# Fitting a minibinder to an Ldh family oxidoreductase

The starting design was a 70-residue minibinder against an Ldh family oxidoreductase from Pseudomonadota, of which the sequence shown may be a single domain. Everything said here about structure and binding comes from computational prediction, not measurement.

Target sequence: MATTALTLDEIYALAHDAMTANGCNDENASALADIVTRAERDGSHSHGLFRIPGYVKALRSGKVDGKASPTVTRVTPAVIRCEGHGCFAPLAQASALPVLAEAASELVWRRFR

Starting binder: EEPKAAVLILEFDNGDRWFITVFAFPDPDDPTVVVVRVDADGNVRTYRFPFSSLADFMDDEDADFEAVEI

The predicted pose of the binder on its target:
Amino acid sequence: MATTALTLDEIYALAHDAMTANGCNDENASALADIVTRAERDGSHSHGLFRIPGYVKALRSGKVDGKASPTVTRVTPAVIRCEGHGCFAPLAQASALPVLAEAASELVWRRFR
Amino acid sequence: EEPKAAVLILEFDNGDRWFITVFAFPDPDDPTVVVVRVDADGNVRTYRFPFSSLADFMDDEDADFEAVEI
């Protein structure tokens, strides 16, 4: 018999708390919890909570620095560079994508004309 | 005025680099994204999709989008 399904809030809390318990800072833990929650919401269960043990392994092995923060720089108005410094990729991506979207809306998308 | 592009460069510690280019060709009202992934060994994979798919592409760390031949 299947167990009771978790709410999205419970999924987020489980993911976030598992990562912080293993030494991950709030920025990295939140980025991972966000992507895990979205995956479970969308039915992509292989990318949801199932990924947490792998993230913990990456953290414990030193492959990822769970306390690192990415640096996002607009090198020119059209070029954005994101250096992860060893953080989890979801944090680097979450940090960089809004900057790319802003640059694209300024330079590419015609809705501002 | 002429269409332009914006580029995001993601640099990973393992030497992988992703070049994510957004540009308005062929339709400036429907931007296109091209992602070029270069691994540390110099292997290249290229993906092409509309801007609206970028978030989903990034959520699937190794996106299963069809590789586009350069």

The binder's first strand lay alongside a target strand, with V7, I9 and E11 making backbone hydrogen bonds to the target's A78, I80 and C82. Nonpolar side chains from the binder's first two strands and its helix rested against the target helix running through A89, L97, L100 and A104. Further out, binder D59 formed a salt bridge with target R38.

Each step applied one or more replacements to the running best, initially this design.

## Step 1: L8Y

L8, on the binder's first strand, sat against the target's I80, A96 and L100. Once L8Y was in the sequence, predicted affinity was lower, and the starting design stayed. The variant could not be placed reliably. Tyrosine's rigid ring and polar hydroxyl probably fitted this nonpolar site less well than leucine.

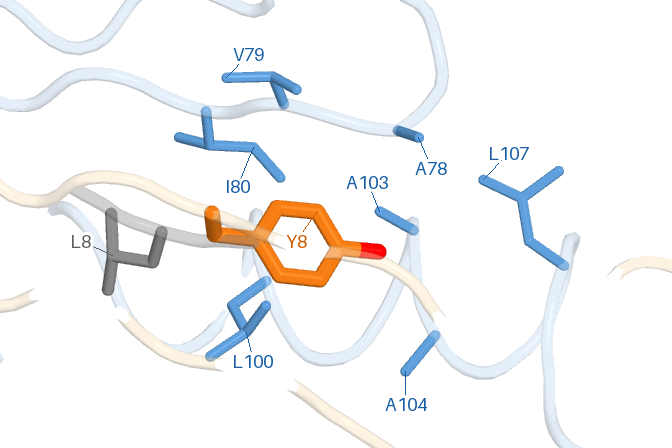
L8Y laid onto the earlier pose near target I80, L100 and A103, with the old side chain gray, the new one orange and target residues blue. Only one of the repeated predictions is pictured each time, with dashes for its possible hydrogen bonds; only those that persist from model to model count as bonds in the text.

## Step 2: F51R

F51, in the binder's helix, leaned on the target's A101 and W109. The modelled grip of the F51R variant loosened sharply, so it was dropped. Its position on the target was uncertain, but trading an aromatic ring for a charge among nonpolar neighbours was a likely cost.

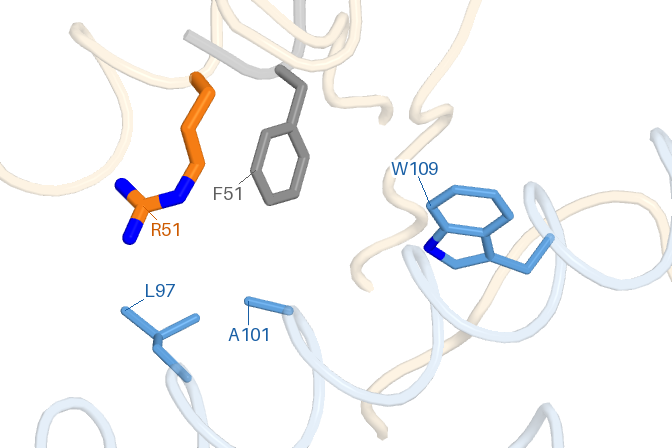
F51R beside target L97, A101 and W109.

## Step 3: F23N

F23, on the binder's second strand, only grazed target V108. The predicted effect of F23N on binding, judged against the running best, was a reduction, and it was set aside. No dependable pose emerged. So light a contact hardly explained the loss; the ring may have supported the binder's own fold.

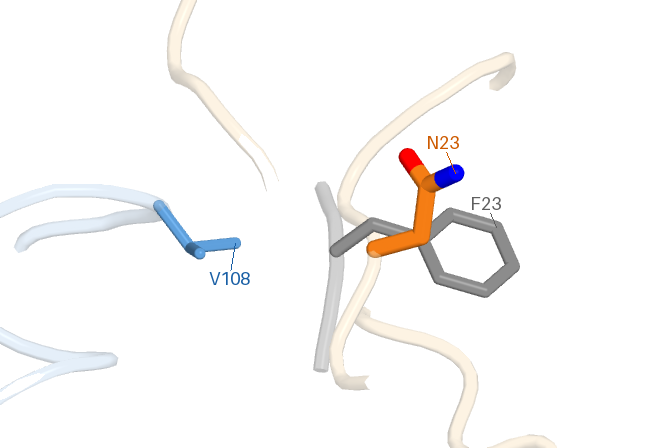
F23N near target V108.

## Step 4: L10N

Binder L10, on the pairing strand, touched target C82. With L10N in the sequence, computed affinity was much lower, and leucine stayed. The binding mode was unresolved. Asparagine is nearly as large as leucine, but its amide needs hydrogen-bond partners that this spot probably lacked.

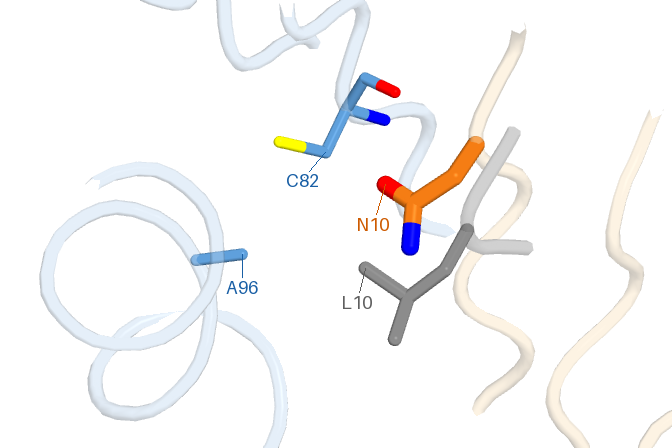
L10N beside target C82 and A96.

## Step 5: D13G and V22Q

The binder's loop residue D13 hydrogen-bonded to the backbone of target G86, while V22, on the second strand, met target L100 and A104. The double variant's predicted grip loosened greatly, and it was discarded. No trustworthy placement was found. Glycine may have slackened the loop, or glutamine may have brought polarity into a nonpolar patch.

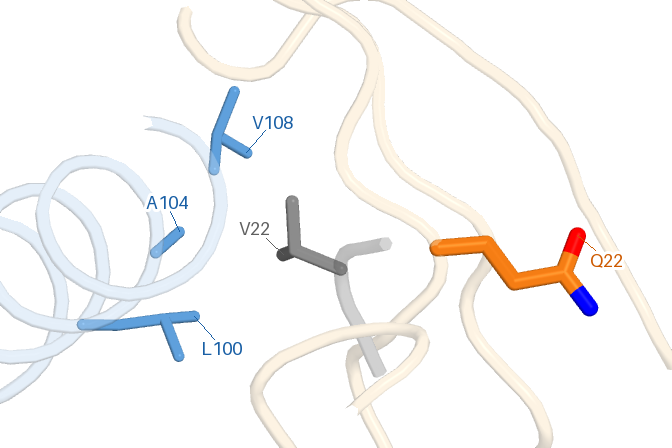
V22Q facing target L100, A104 and V108.

## Step 6: P28M and D59E

Binder P28, in a loop, brushed the target's V108, W109 and R110. D59, in the helix, touched target I35 and paired with R38. The computed effect of P28M with D59E was a reduction in binding, and neither was kept. The pose was uncertain. Losing proline's rigidity or lengthening the acid could each have been responsible.

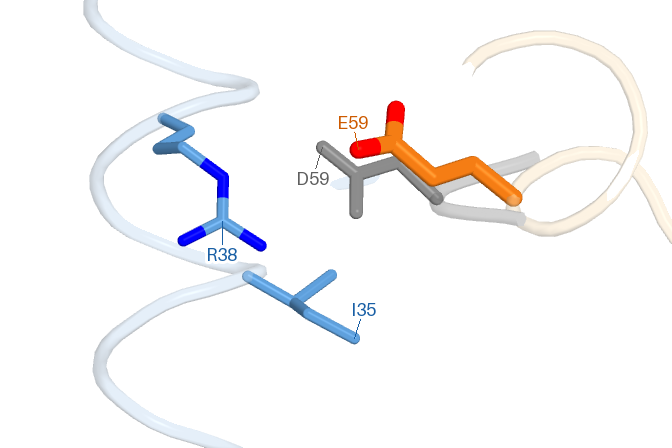
D59E beside target I35 and R38.

## Step 7: A6F

A6, early in the binder's first strand, faced the target's A103 and A104. Once A6F was present, predicted affinity was far lower, so alanine remained. The variant had no well-defined seat, plausibly because a phenyl ring was too large for the gap between strand and helix.

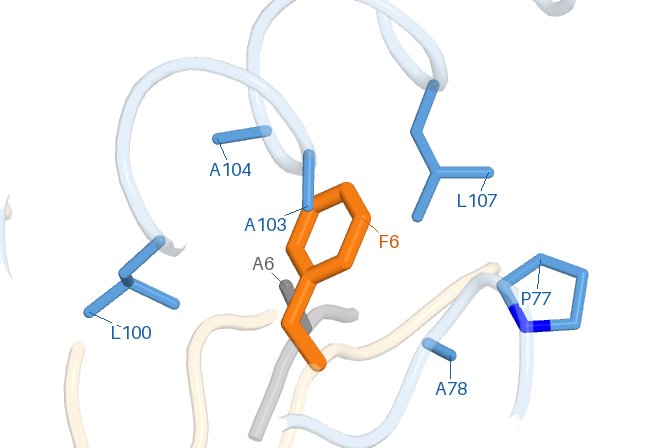
A6F among target A78, L100, A103, A104 and L107.

## Step 8: F12Y

F12, at the far end of that binder strand, rested on target A89. The modelled grip of the F12Y variant tightened, and it became the running best. Y12 kept the A89 contact, so the contacts alone did not explain the gain. The added hydroxyl may have suited a position close to the target's polar Q93.

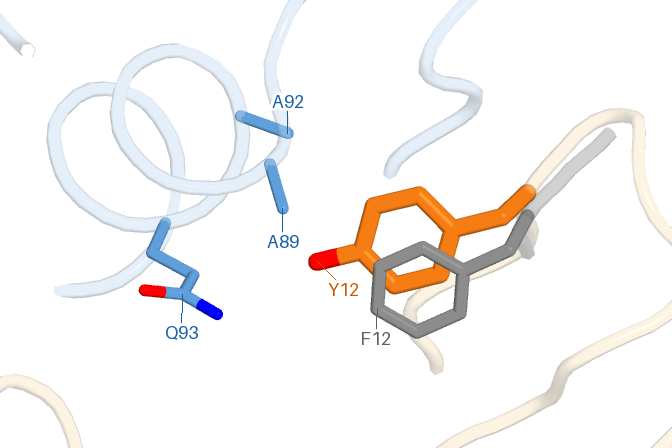
F12Y near target A89, A92 and Q93.

## Step 9: N14Q and I70V

Neither the binder's loop residue N14 nor its terminal I70 had a lasting target contact. Judged against the running best, the predicted effect of N14Q with I70V was a large reduction, and the pair was rejected. The complex could not be modelled with confidence, and no direct contact of either residue accounted for that.

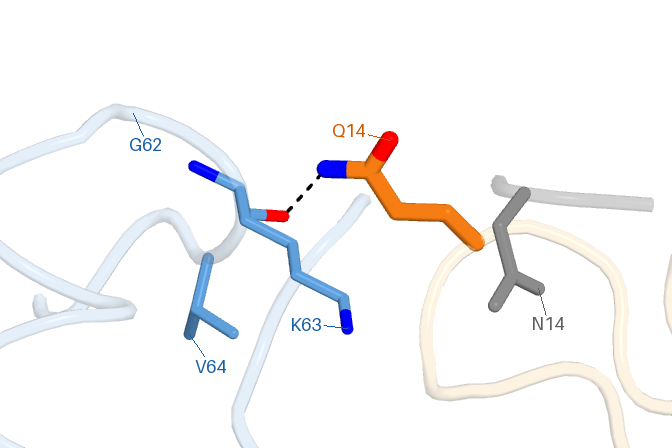
N14Q near target G62, K63 and V64.

## Step 10: I70V

Here I70V was made alone, shortening a binder side chain that lay away from the target. With it in the sequence, expected affinity was essentially unchanged, and the running best stood. V70 likewise made no persistent contact. This pointed to N14Q, alone or in combination, as the problem in step 9, perhaps through the shape of its loop.

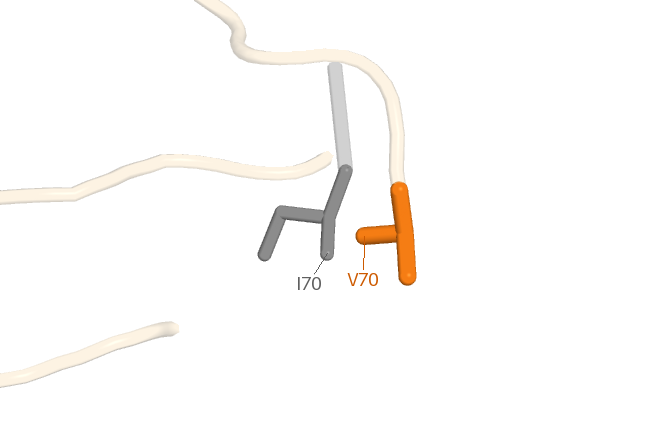
I70V, with no target residue close enough to draw.

## Step 11: A6V and A24I

Binder A6 faced target A103 and A104, and A24, just past the second strand, touched target V108. The predicted grip of the A6V and A24I variant tightened, and both were carried forward.

V6 kept alanine's partners and added the target's A78, L100 and L107, while I24 spanned L107, V108 and R111. Nearby, binder P3 settled against A78 and L107, P28 met V108, and P31 left V108 and W109. Modest branched side chains probably filled space that alanine left empty, without the bulk of phenylalanine at position 6. Neither replacement could be credited alone.

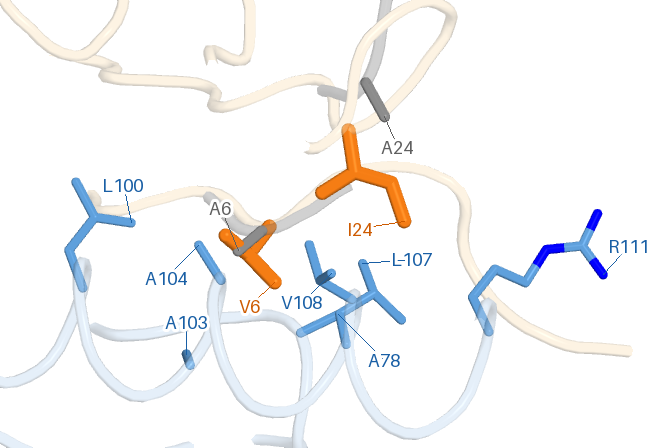
A6V and A24I against target A78, L100, A103, A104, L107, V108 and R111.

## Step 12: P3A and L54K

Binder P3 now lay against target A78 and L107, and L54, in the helix, against target L97. The computed effect of P3A with L54K was a steep reduction in binding, so both were abandoned. No reliable arrangement appeared. A lysine charge beside L97 was a plausible cause, as was losing the proline ring.

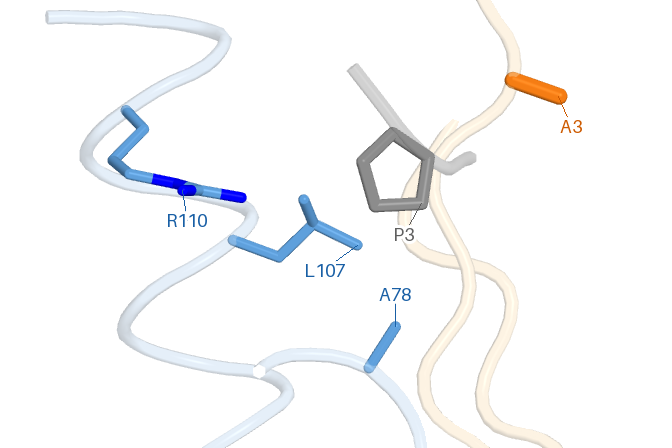
P3A laid onto the earlier pose near target A78, L107 and R110.

## Step 13: D13A

In the running best, binder D13 touched target H85 and G86 and hydrogen-bonded to the G86 backbone. Once D13A was in the sequence, predicted affinity was higher, and this variant became the running best.

A13 touched G86 without the hydrogen bond. Binder L10, E11 and Y12 gained contacts with target A92, E83 and Q93, respectively, and binder D56 no longer sat close to the like-charged target D42. A small, uncharged side chain may have let the strand settle closer. Glycine had appeared here only alongside V22Q, so the two could not be compared fairly.

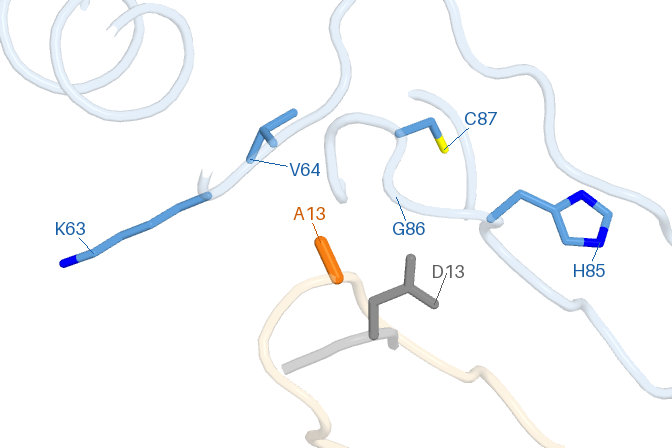
D13A near target K63, V64, H85, G86 and C87.

## Step 14: P28R and D59R

Binder P28 rested on target V108 and F112, while D59 still touched I35 and bridged to R38. The modelled grip of the P28R and D59R variant loosened markedly, and it was not retained.

R28 made a backbone hydrogen bond with target R111 in place of proline's nonpolar contacts, and R59 lay against the like-charged R38. Among other shifts, binder P3 lost A78 and L10 lost A92. Turning a salt bridge into a repulsion probably hurt, although P28R may have contributed.

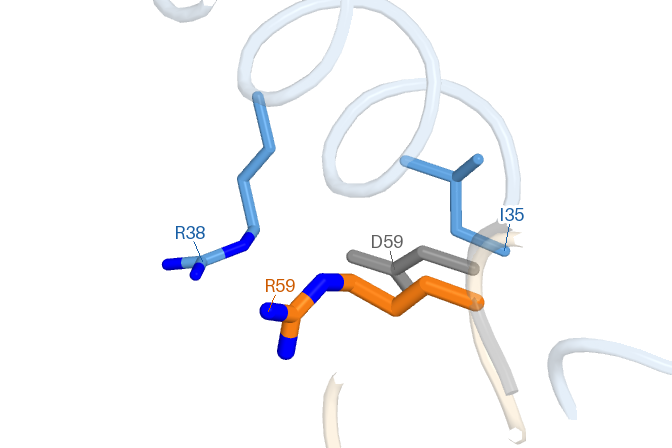
D59R beside target I35 and R38.

## Step 15: N14Q and A63D

The binder's loop residues N14 and A63 both lacked a stable target contact. The predicted effect of N14Q with A63D, against the running best, was a severe reduction, and the pair was dropped. The pose was again undetermined. The result echoed step 9, which also contained N14Q, but the contacts offered no explanation.

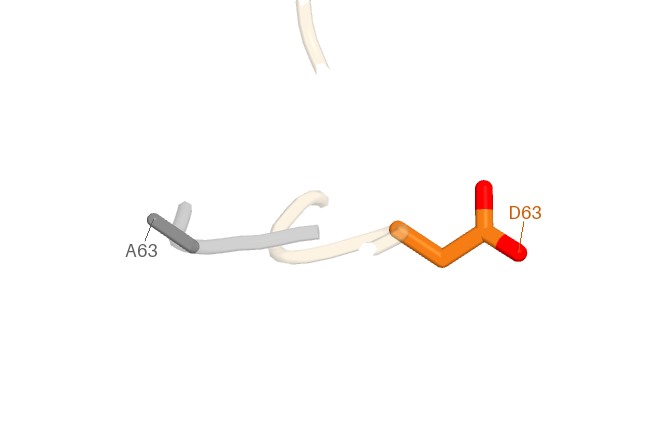
A63D laid onto the earlier pose, with no target residue close enough to draw.

## Step 16: V7I and L8Y

Binder V7 paired through its backbone with target A78 and I80 and touched V79, while L8 met I80, A96 and L100. With V7I and L8Y in place, computed affinity was far lower, and the running best held. No convincing placement resulted. Tyrosine probably crowded the site, as suggested in step 1, though the share of V7I was unknown.

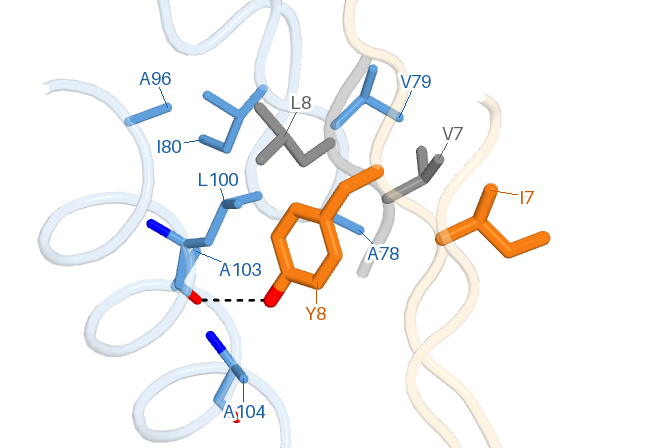
V7I and L8Y near target V79, I80, A96 and L100.

## Step 17: F25M and D59F

The binder's loop residue F25 lay against target R111, and D59 met I35 and R38. The expected grip of the F25M and D59F variant loosened, so it was set aside.

M25 touched target F112 instead, and F59 covered I35, R38 and A39 with no salt bridge. The added nonpolar contact may not have repaid the lost charge pair, or the loss may have come from removing the F25 ring.

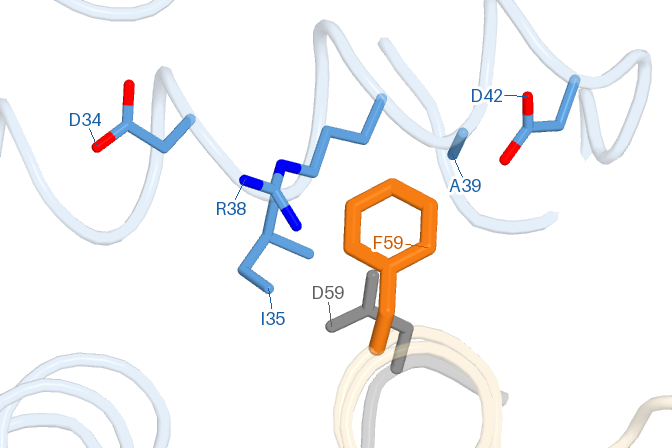
F59 from the D59F replacement beside target I35, R38 and A39.

## Step 18: A63D

A63D was now made alone, at a binder position with no regular target partner. Its predicted effect on binding was a reduction, and alanine stayed. D63 only skimmed target H47, which did not explain the result. The drop was smaller than in step 15, suggesting that N14Q had added to the loss there.

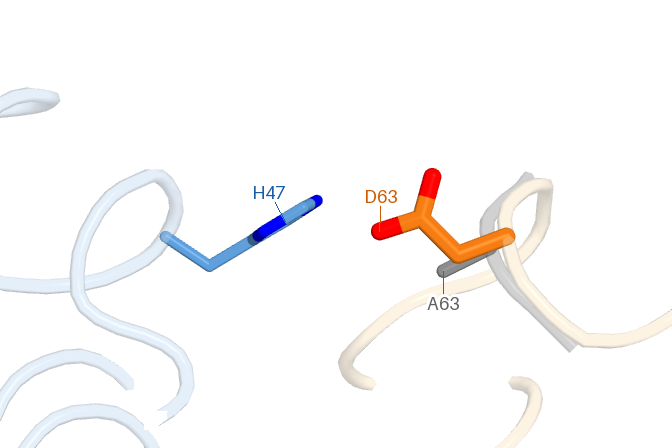
A63D near target H47.

## The final design

The best design overall came from step 13 and carried A6V, F12Y, D13A and A24I. It was predicted to bind far better than the start, through a confidently modelled interface in which binder Y12 also hydrogen-bonded to target Q93.

Final binder: EEPKAVVLILEYANGDRWFITVFIFPDPDDPTVVVVRVDADGNVRTYRFPFSSLADFMDDEDADFEAVEI

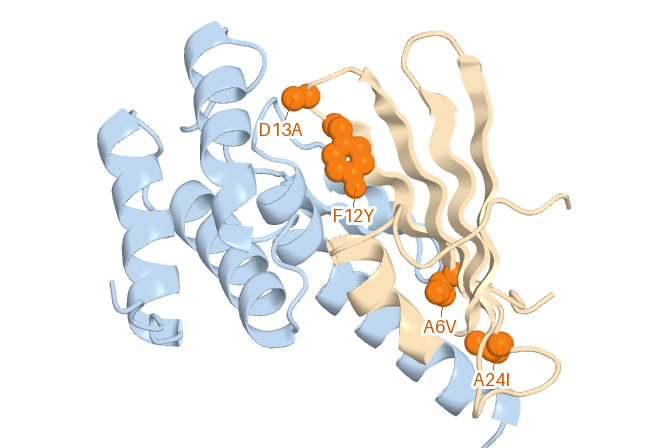
The final complex, with the target pale blue, the binder pale orange and side chains that differ from the start as orange spheres.

## What this target wants

The predictions favored a binder strand, through positions 7, 9 and 11, paired with the target backbone from A78 to G84. Beside it, they favored well-sized nonpolar side chains against the target helix: leucines at binder positions 8 and 10, phenylalanine at 51 and, as a pair, valine at 6 and isoleucine at 24. Binder I20, V22, L54 and M58 completed that surface, with P3 and P28 at its rim.

At the edges, the models preferred tyrosine at binder position 12 near target Q93, and alanine over aspartate at 13 near G86. Aspartate at 59, opposite target R38, looked worth keeping, although it was only ever replaced alongside another residue.

The predictions argued against aromatic rings at 6 and 8, polar or charged groups in the nonpolar face, and probably positive charge facing R38. They also counselled care at binder positions 14, 23 and 63, where little or no target contact did not make a residue free to change.